# Substitutions in a nanobody directed at excinuclease ABC subunit C

The target is bacterial excinuclease ABC subunit C: MPENPFKYVYILRSLEYPDRHYTGCTDDLEARLKKHNQGDVPHTVKFRPWQIQTAVSFRSEAKARAFEKYLKSGSGREFARRHF

The starting nanobody, numbered sequentially along its chain: EVQLQASGGGLVQAGGSLRLSCAASRSTFSSDYAGWYRQAPGKQRELVASIYSNGSTNYPDSVKGRFAISRDNAENTVYLQMNSLKPEDTAVYYCNTLFLLGRVFWGQGTQVTVSS

In silico complex, binder last:
């Protein structure tokens, strides 16, 4: 059986440090969040625990990756601040 | 909706010990995270212990060495062992967990009062 056909661009928000966010991309939101919270992602371990603040699904992996890159840019961060 | 219940609070003299329990009423505790927090009157709620799926724990300096969090997955229960209690530890203690996609569930609190 095919698994999930979607690729997700997600933003994490730290529960203990609400100003801290992290942007990533995955095809399994629960598995990826678990990896962040169990300390397997060096960039995010300091600000655990995390929750998914926003997730946007794409059928196109290329578009998902492009959107992730945009959100990591200055203009993308401003877009996310205003709309997410 | 998952409901959490913290219990085990009470009145204890300084230097004493208490063990708090937190149980989920409807389903299993998330194995990803559990936390203990406390709130004294007029103060913000603060984290006092956390435990993650790989067994790692974190404590602020104010309780490190005195408090220990543990989890019993078979009993769906998280514990906070509090030793060498001080009057400054007086507070309502709460537990929480994270569920699907980091949805936060909080328990009702239990009062801990430490007399000098």
């Amino acid at each position: 059986m095919p698994e999930n056909p979607f690729k997700y661009v997600y933003i994490l928000r730290s529960l203990e440090y609400p100003d801290r966010h992290y942007t990533g991309c995955t095809d399994d939101l629960e598995a990826r969040l678990k990896k962040h919270n169990q300390g397997d992602v060096p960039h995010t371990v300091k600000f655990r625990p995390w929750q998914i603040q926003t997730a946007v699904s794409f059928r196109s992996e290329a578009k998902a990756r492009a959107f992730e890159k945009y959100l990591k840019s200055g203009s993308g961060r401003e877009f996310a601040r205003r709309h997410f | 909706e998952v409901q959490l219940q913290a219990s085990g609070g009470g009145l204890v003299q300084a230097g004493g010990s208490l063990r708090l329990s937190c149980a989920a009423s409807r389903s299993t505790f998330s194995s990803d995270y559990a936390g203990w927090y406390r709130q004294a009157p007029g103060k913000q709620r603060e984290l006092v212990a956390s435990i993650y799926s790989n067994g790692s724990t974190n404590y602020p300096d104010s309780v490190k060495g005195r408090f220990a969090i543990s989890r019993d997955n078979a009993e769906n229960t998280v514990y906070l062992q509090m030793n060498s209690l001080k009057p400054e530890d007086t507070a309502v203690y709460y537990c929480n967990t994270l569920f699907l996609l980091g949805r936060v569930f909080w328990g009702q609190g239990t009062q801990v009062t430490v007399s000098s």

All structures and binding outcomes here are computed predictions, not experimental measurements.

## Mutant 1: Asp32Ser/Tyr33Phe/Gly102Asn

The starting nanobody is the template, the best design so far. In its CDR1, Asp32 lies against target Lys34, near the like-charged Glu30, and Tyr33 rests on target Pro49. In CDR3, the Gly102 backbone hydrogen-bonds to target Gln51. Here the three substitutions lower predicted binding.

Ser32 gains a hydrogen bond to target Asn37 and Phe33 keeps the proline contact, but Asn102 disengages. Binder Leu101 also loses its backbone hydrogen bonds to target Glu30 and Ile52, so a loosened CDR3 probably outweighs any gain.

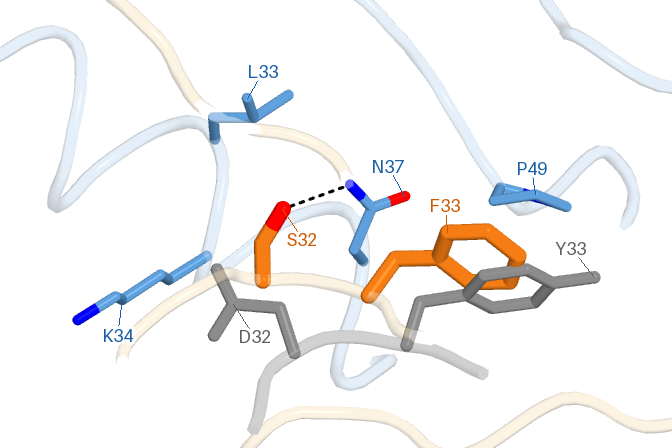
Asp32Ser and Tyr33Phe near target Lys34, Asn37 and Pro49, with old side chains gray, new ones orange and target residues blue. In every panel, a dashed line is a polar contact in that particular model; the description keeps to bonds found in a majority of the models.

## Mutant 2: Ser56Asp/Phe99Tyr/Gly102Asn

Ser56 in CDR2 grazes target Arg48, Phe99 in CDR3 has no stable partner, and Gly102 bonds to target Gln51. Predicted engagement of the target wanes sharply.

The mutant cannot be placed reliably, so no contacts explain the loss or show whether Asp56 could pair with the arginine.

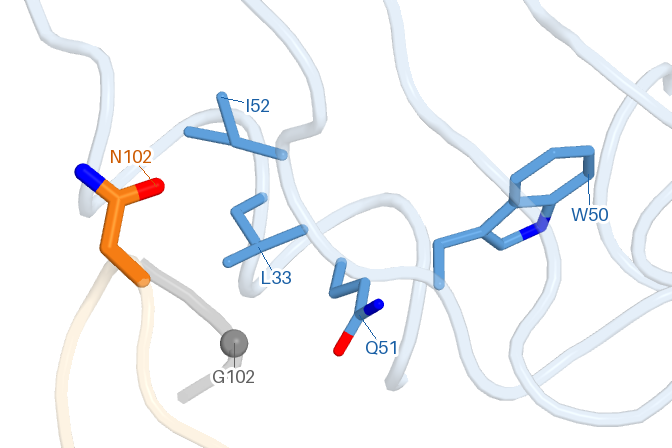
Gly102Asn beside target Trp50, Gln51 and Ile52.

## Mutant 3: Leu98Phe/Leu101His/Gly102His

In CDR3, Leu98 touches target Leu15, while Leu101 nestles against target Leu29, Glu30 and Ile52, next to the backbone bond made by Gly102. All told, this mutant is predicted to bind far more weakly.

No dependable complex emerges. A polar histidine may be a poor replacement for Leu101 among aliphatic side chains, although any of the three substitutions could be responsible.

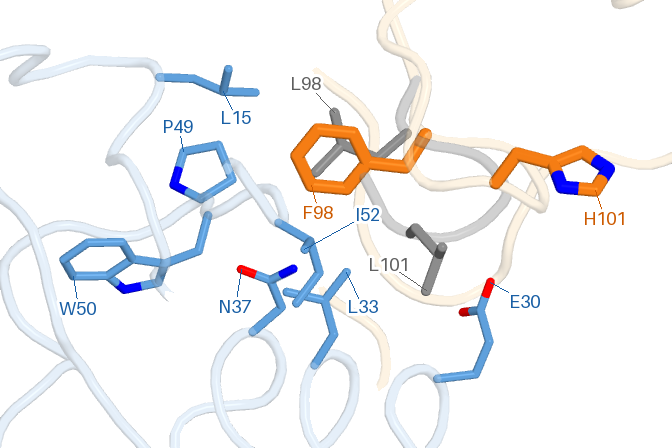
Leu101His and Leu98Phe, laid onto the template's pose, near target Leu15, Glu30 and Ile52.

## Mutant 4: Ser56Arg

Only Ser56, in glancing contact with target Arg48, is replaced. Here Ser56Arg greatly lowers predicted binding.

The binding geometry becomes uncertain. A long cationic side chain may crowd or repel the target arginine, which would explain how so marginal a position can matter.

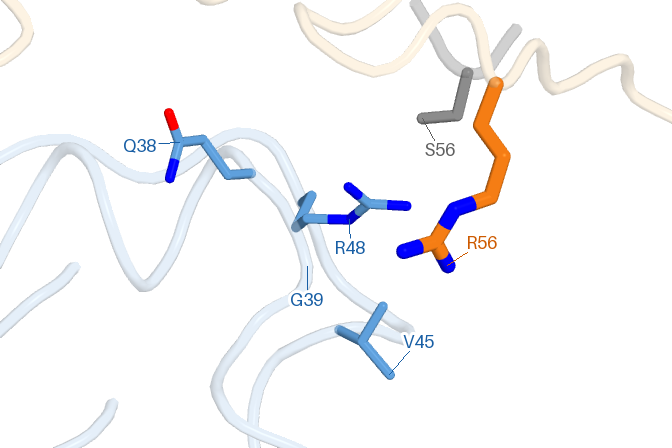
Ser56Arg near target Gln38, Val45 and Arg48.

## Mutant 5: Asp32Glu/Tyr33Ile/Leu98Trp

Binder Asp32, Tyr33 and Leu98 touch target Lys34, Pro49 and Leu15, respectively. Modelled engagement by this mutant falls steeply.

Without a credible pose, the cause is open. Glutamate keeps a negative charge near target Glu30, isoleucine removes an aromatic face suited to proline, and tryptophan demands more room than leucine.

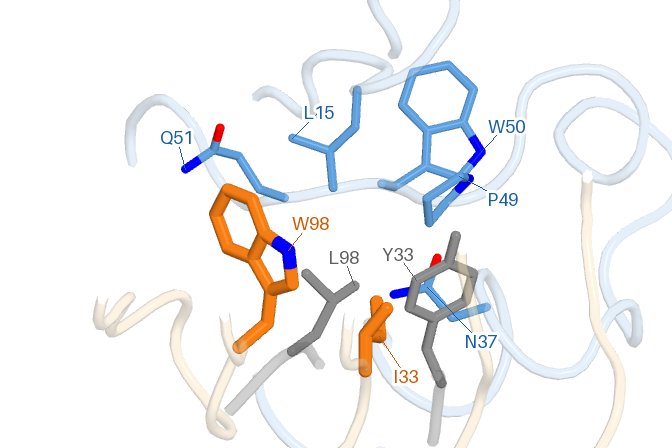
Leu98Trp and Tyr33Ile near target Leu15, Pro49 and Gln51.

## Mutant 6: Tyr33His/Leu101Trp/Gly102Leu

Tyr33 covers target Pro49, while the backbones of Leu101 and Gly102 bond to the target strand at Ile52 and Gln51. All told, the mutant is expected to bind much more weakly.

It finds no well-defined placement. Backbone pairing requires close approach, which two enlarged side chains might obstruct, though their effect cannot be separated from that of His33.

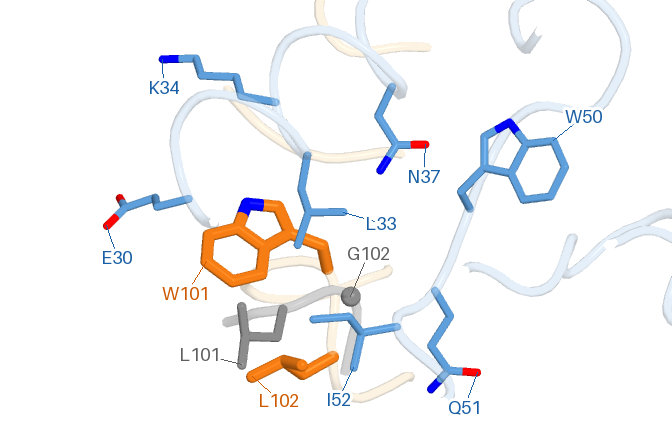
Leu101Trp and Gly102Leu near target Glu30, Leu33, Gln51 and Ile52.

## Mutant 7: Gly102Asn

Gly102, whose backbone bonds to target Gln51, now changes alone. Here Gly102Asn lowers predicted binding severely.

No reliable pose remains. Glycine permits backbone angles that most residues resist, and the loop may need that freedom in this particular template. The substitution may also have contributed to the losses in mutants 1 and 2.

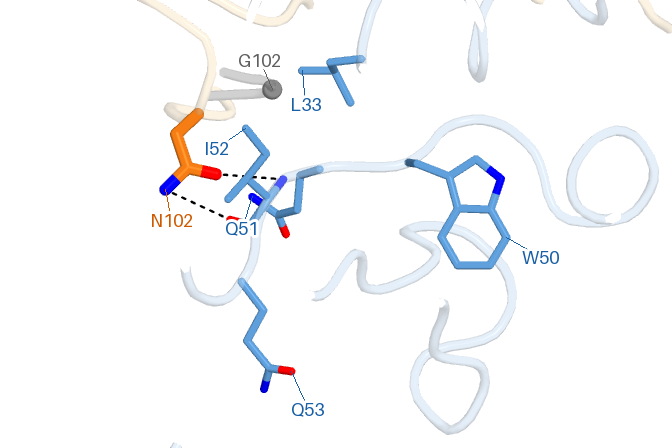
Gly102Asn near target Leu33, Gln51 and Ile52.

## Mutant 8: Tyr33Phe/Ala34Ser/Leu100Gly

Tyr33 rests on target Pro49, its CDR1 neighbour Ala34 makes no lasting contact, and Leu100 in CDR3 presses on target Glu30. Predicted engagement intensifies, and this mutant becomes the template.

Phe33 keeps the proline contact without a hydroxyl, Ser34 has no partner, and Gly100 only brushes target Glu30 and Leu33. Binder Asp32 is no longer close to Glu30, although Leu101 loses its bond to that residue and binder Tyr52 leaves Pro49. Removing a hydrophobic side chain from beside a carboxylate may let CDR3 settle more comfortably, but no single substitution can be credited.

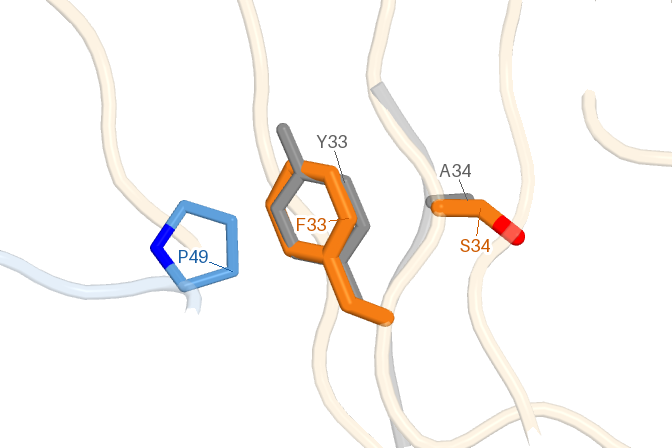
Tyr33Phe and Ala34Ser with target Pro49.

## Mutant 9: Asp32Ser

In the new template, Asp32 forms a salt bridge with target Lys34. All told, the Asp32Ser mutant is predicted to bind more strongly, and it is carried forward.

Ser32 lies against Lys34 and Asn37 of the target helix and hydrogen-bonds to Asn37. Exposed salt bridges often yield little once desolvation is paid for, and a small neutral hydroxyl probably better suits a helix that also carries Glu30.

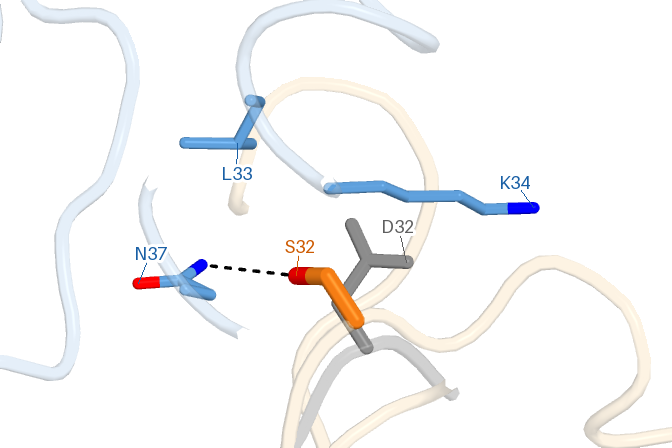
Asp32Ser beside target Leu33, Lys34 and Asn37.

## Mutant 10: Thr28Ile/Phe29Ser/Phe99Tyr

Thr28 and Phe29 in CDR1 and Phe99 in CDR3 all lack persistent target contacts. Here the substitutions keep predicted binding about steady, and the template is retained.

The new residues likewise find no partners, and binder Ser32 merely loses its packing against target Asn37. These positions probably tolerate the changes because they lie outside the contact surface.

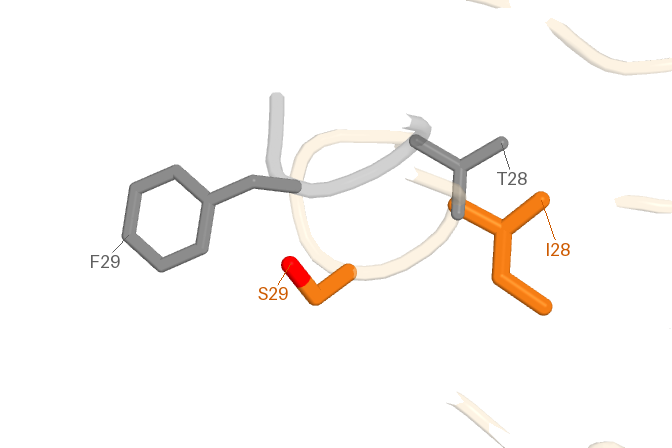
Phe29Ser and Thr28Ile, with no target residue close enough to be drawn.

## Mutant 11: Ser31Glu/Ser53Lys/Ser56Lys

Ser31 in CDR1 has no regular partner. In CDR2, Ser53 hydrogen-bonds to target Gln38 and Ser56 skims it. Computed engagement drops sharply.

The complex is too uncertain to interpret. Two lysines may be too long or too positive for a surface bearing target Lys34 and Arg48, a reading consistent with Ser56Arg.

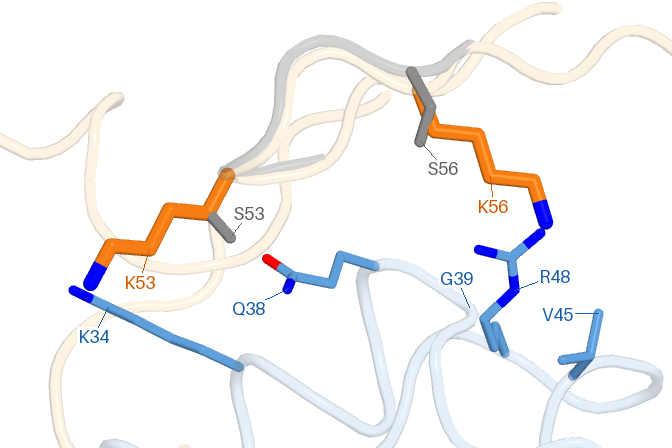
Ser53Lys and Ser56Lys, superimposed on the template's pose, near target Lys34, Gln38 and Arg48.

## Mutant 12: Ser32Arg/Tyr52Ser/Gly100Asn

Ser32 bonds to target Asn37, Tyr52 in CDR2 spans target Asn37, Gln38 and Arg48, and Gly100 lightly meets the target helix. All told, this mutant binds far more weakly in the prediction.

Arg32 finds no stable contact, Ser52 scarcely reaches the tyrosine's partners, and binder Leu98 leaves target Leu15. Binder Asn100 and the Leu101 backbone engage target Glu30, and Phe33 reaches target Asn37. These additions apparently cannot replace the lost ring and serine hydrogen bond.

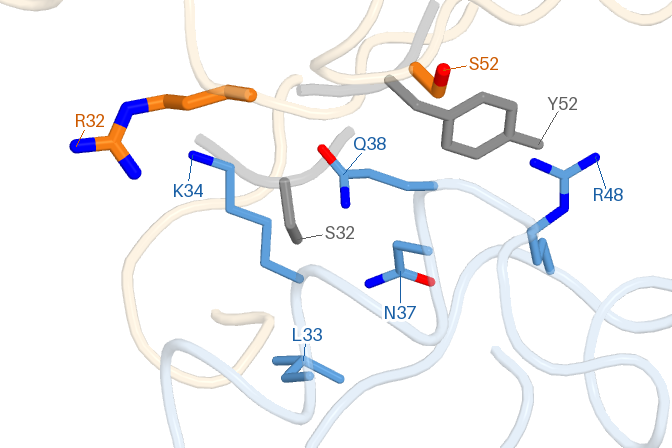
Tyr52Ser and Ser32Arg near target Lys34, Asn37, Gln38 and Arg48.

## Mutant 13: Gly102Asn

Gly102 still bonds to target Gln51, but now in a template carrying Ser32, Phe33, Ser34 and Gly100. Here Gly102Asn leaves predicted binding roughly unchanged and is not adopted.

Asn102 preserves the backbone bond. Binder Ser53 gains contact with target Lys34, while Ser32 and Leu98 lose packing against target Asn37 and Leu15, respectively. The contrast with mutant 7 shows that a substitution's cost depends on its background; perhaps Gly100 now supplies the flexibility the loop needs.

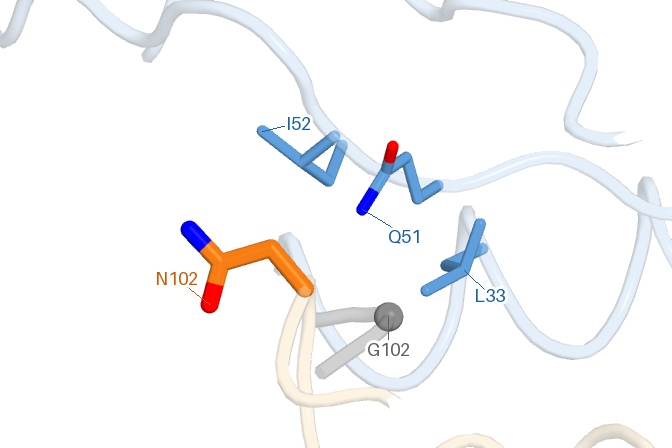
Gly102Asn with target Leu33, Gln51 and Ile52.

## Mutant 14: Tyr52Gly/Asn54Arg/Leu101Met

Tyr52 lies across target Asn37, Gln38 and Arg48, and nearby Asn54 bonds to the Gln38 backbone. Leu101 holds target Ile52 through both side chain and backbone. Predicted engagement wanes greatly.

Arg54 forms a salt bridge with target Asp40, but Gly52 retains only faint contacts, and Met101 loses Ile52 while keeping target Leu29 and Glu30. Binder Ser32 also loses its hydrogen bond. The new ion pair seems poor compensation for the aromatic packing and strand pairing.

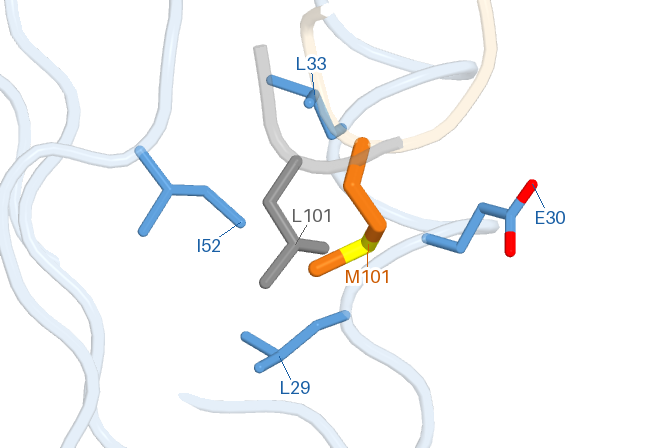
Leu101Met among target Leu29, Glu30, Leu33 and Ile52.

## Mutant 15: Phe29Ala/Tyr52Phe/Ser53Asp

Phe29 makes no sustained contact, whereas Tyr52 and Ser53 both meet target Gln38, by packing and hydrogen bonding respectively. All told, the mutant is predicted to bind more weakly.

Phe52 keeps target Asn37 and Arg48, and Asp53 forms a salt bridge with target Lys34, which binder Ser32 no longer touches. Neither new residue holds Gln38, a plausible source of the decline.

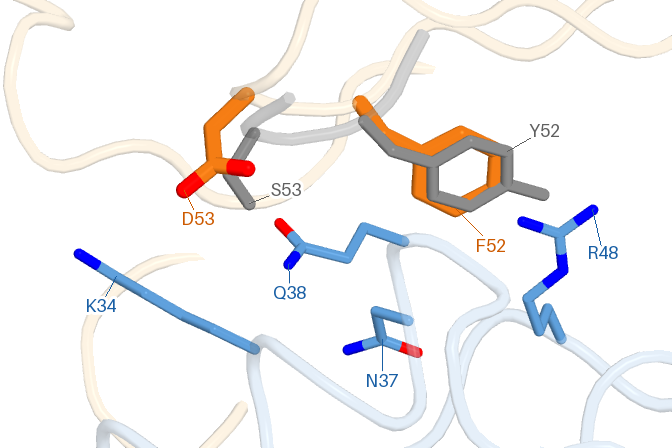
Tyr52Phe and Ser53Asp near target Lys34, Asn37, Gln38 and Arg48.

## Mutant 16: Asn58Asp/Phe99Tyr/Gly102Asn

Asn58 in CDR2 and Phe99 have no steady partners, and Gly102 makes its backbone bond to target Gln51. Here the combination raises predicted binding and becomes the template.

Asp58 just reaches target Arg48, Tyr99 remains unengaged, and Asn102 keeps the backbone bond. Binder Leu98 shifts from target Leu15 to Gln51. Since mutants 10 and 13 carried the other two substitutions without benefit, attraction between Asp58 and the arginine is a reasonable explanation, although it is not tested alone.

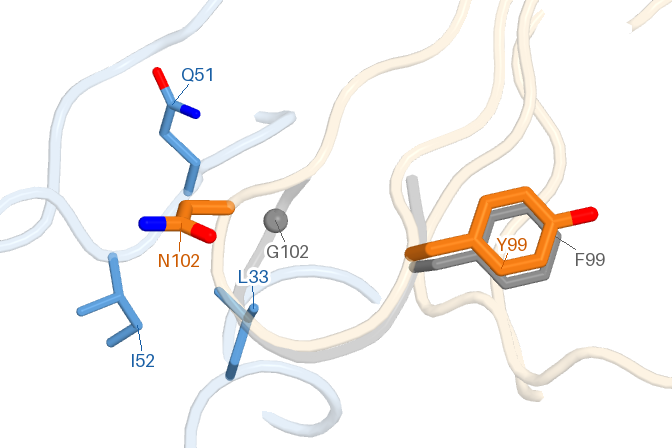
Gly102Asn and Phe99Tyr with target Leu33, Gln51 and Ile52.

## Mutant 17: Phe33Ile/Ser53Gln/Asn54Leu

Phe33 sits on target Pro49, Ser53 touches target Lys34 and bonds to Gln38, and Asn54 leans on the same glutamine. Expected engagement by this mutant weakens drastically.

No trustworthy pose reveals why. Removing the ring from the proline and placing longer or less polar groups beside the glutamine could each contribute.

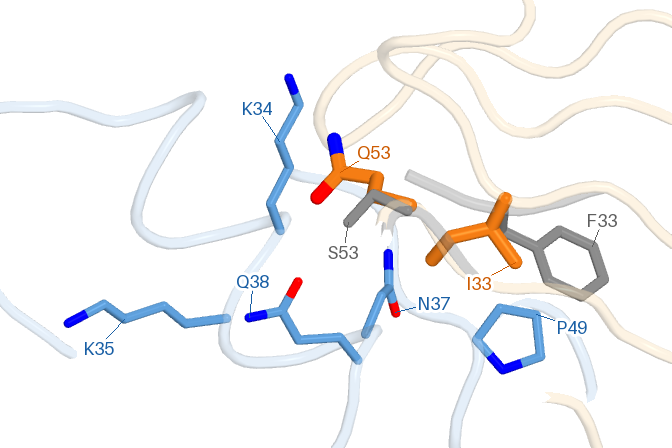
Ser53Gln and Phe33Ile, laid onto the template's pose, near target Lys34, Gln38 and Pro49.

## The final design and what the target favors

Mutant 16 is the best design overall: EVQLQASGGGLVQAGGSLRLSCAASRSTFSSSFSGWYRQAPGKQRELVASIYSNGSTDYPDSVKGRFAISRDNAENTVYLQMNSLKPEDTAVYYCNTLYGLNRVFWGQGTQVTVSS

It carries Asp32Ser/Tyr33Phe/Ala34Ser/Asn58Asp/Phe99Tyr/Leu100Gly/Gly102Asn and is predicted to bind far better than the starting nanobody, through a confidently modelled interface.

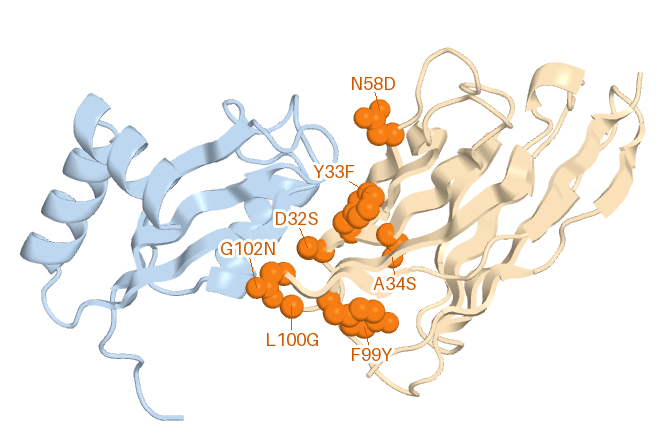
The final complex, with the target pale blue, the binder pale orange and side chains that differ from the start as orange spheres.

Along the target strand, the predictions favor close backbone pairing with CDR3. Binder Leu101 bonds to target Ile52 while its side chain meets Leu29, Glu30 and Ile52, and the backbone at binder position 102 bonds to target Gln51. Asparagine is accommodated there only in the later background that includes Gly100. Binder Leu98, Val104 and framework Leu47 add packing against target Gln51, Leu15 and Glu16, respectively.

Along the target helix, they favor small, neutral, polar side chains: binder Ser32 for target Asn37, and Ser53 and Asn54 for target Gln38. The target loop appears to suit aromatic rings, with binder Phe33 on Pro49 and Tyr52 against Arg48, perhaps helped by an acid at position 58.

The predictions disfavor positive charge at binder position 56 and, on the evidence of combined substitutions, bulky replacements at 98 and 101 or loss of the rings at 33 and 52. Salt bridges from positions 32, 53 or 54 each accompany weaker predicted binding than the neutral alternatives, so close fit and short hydrogen-bonding side chains appear the better guide on this surface.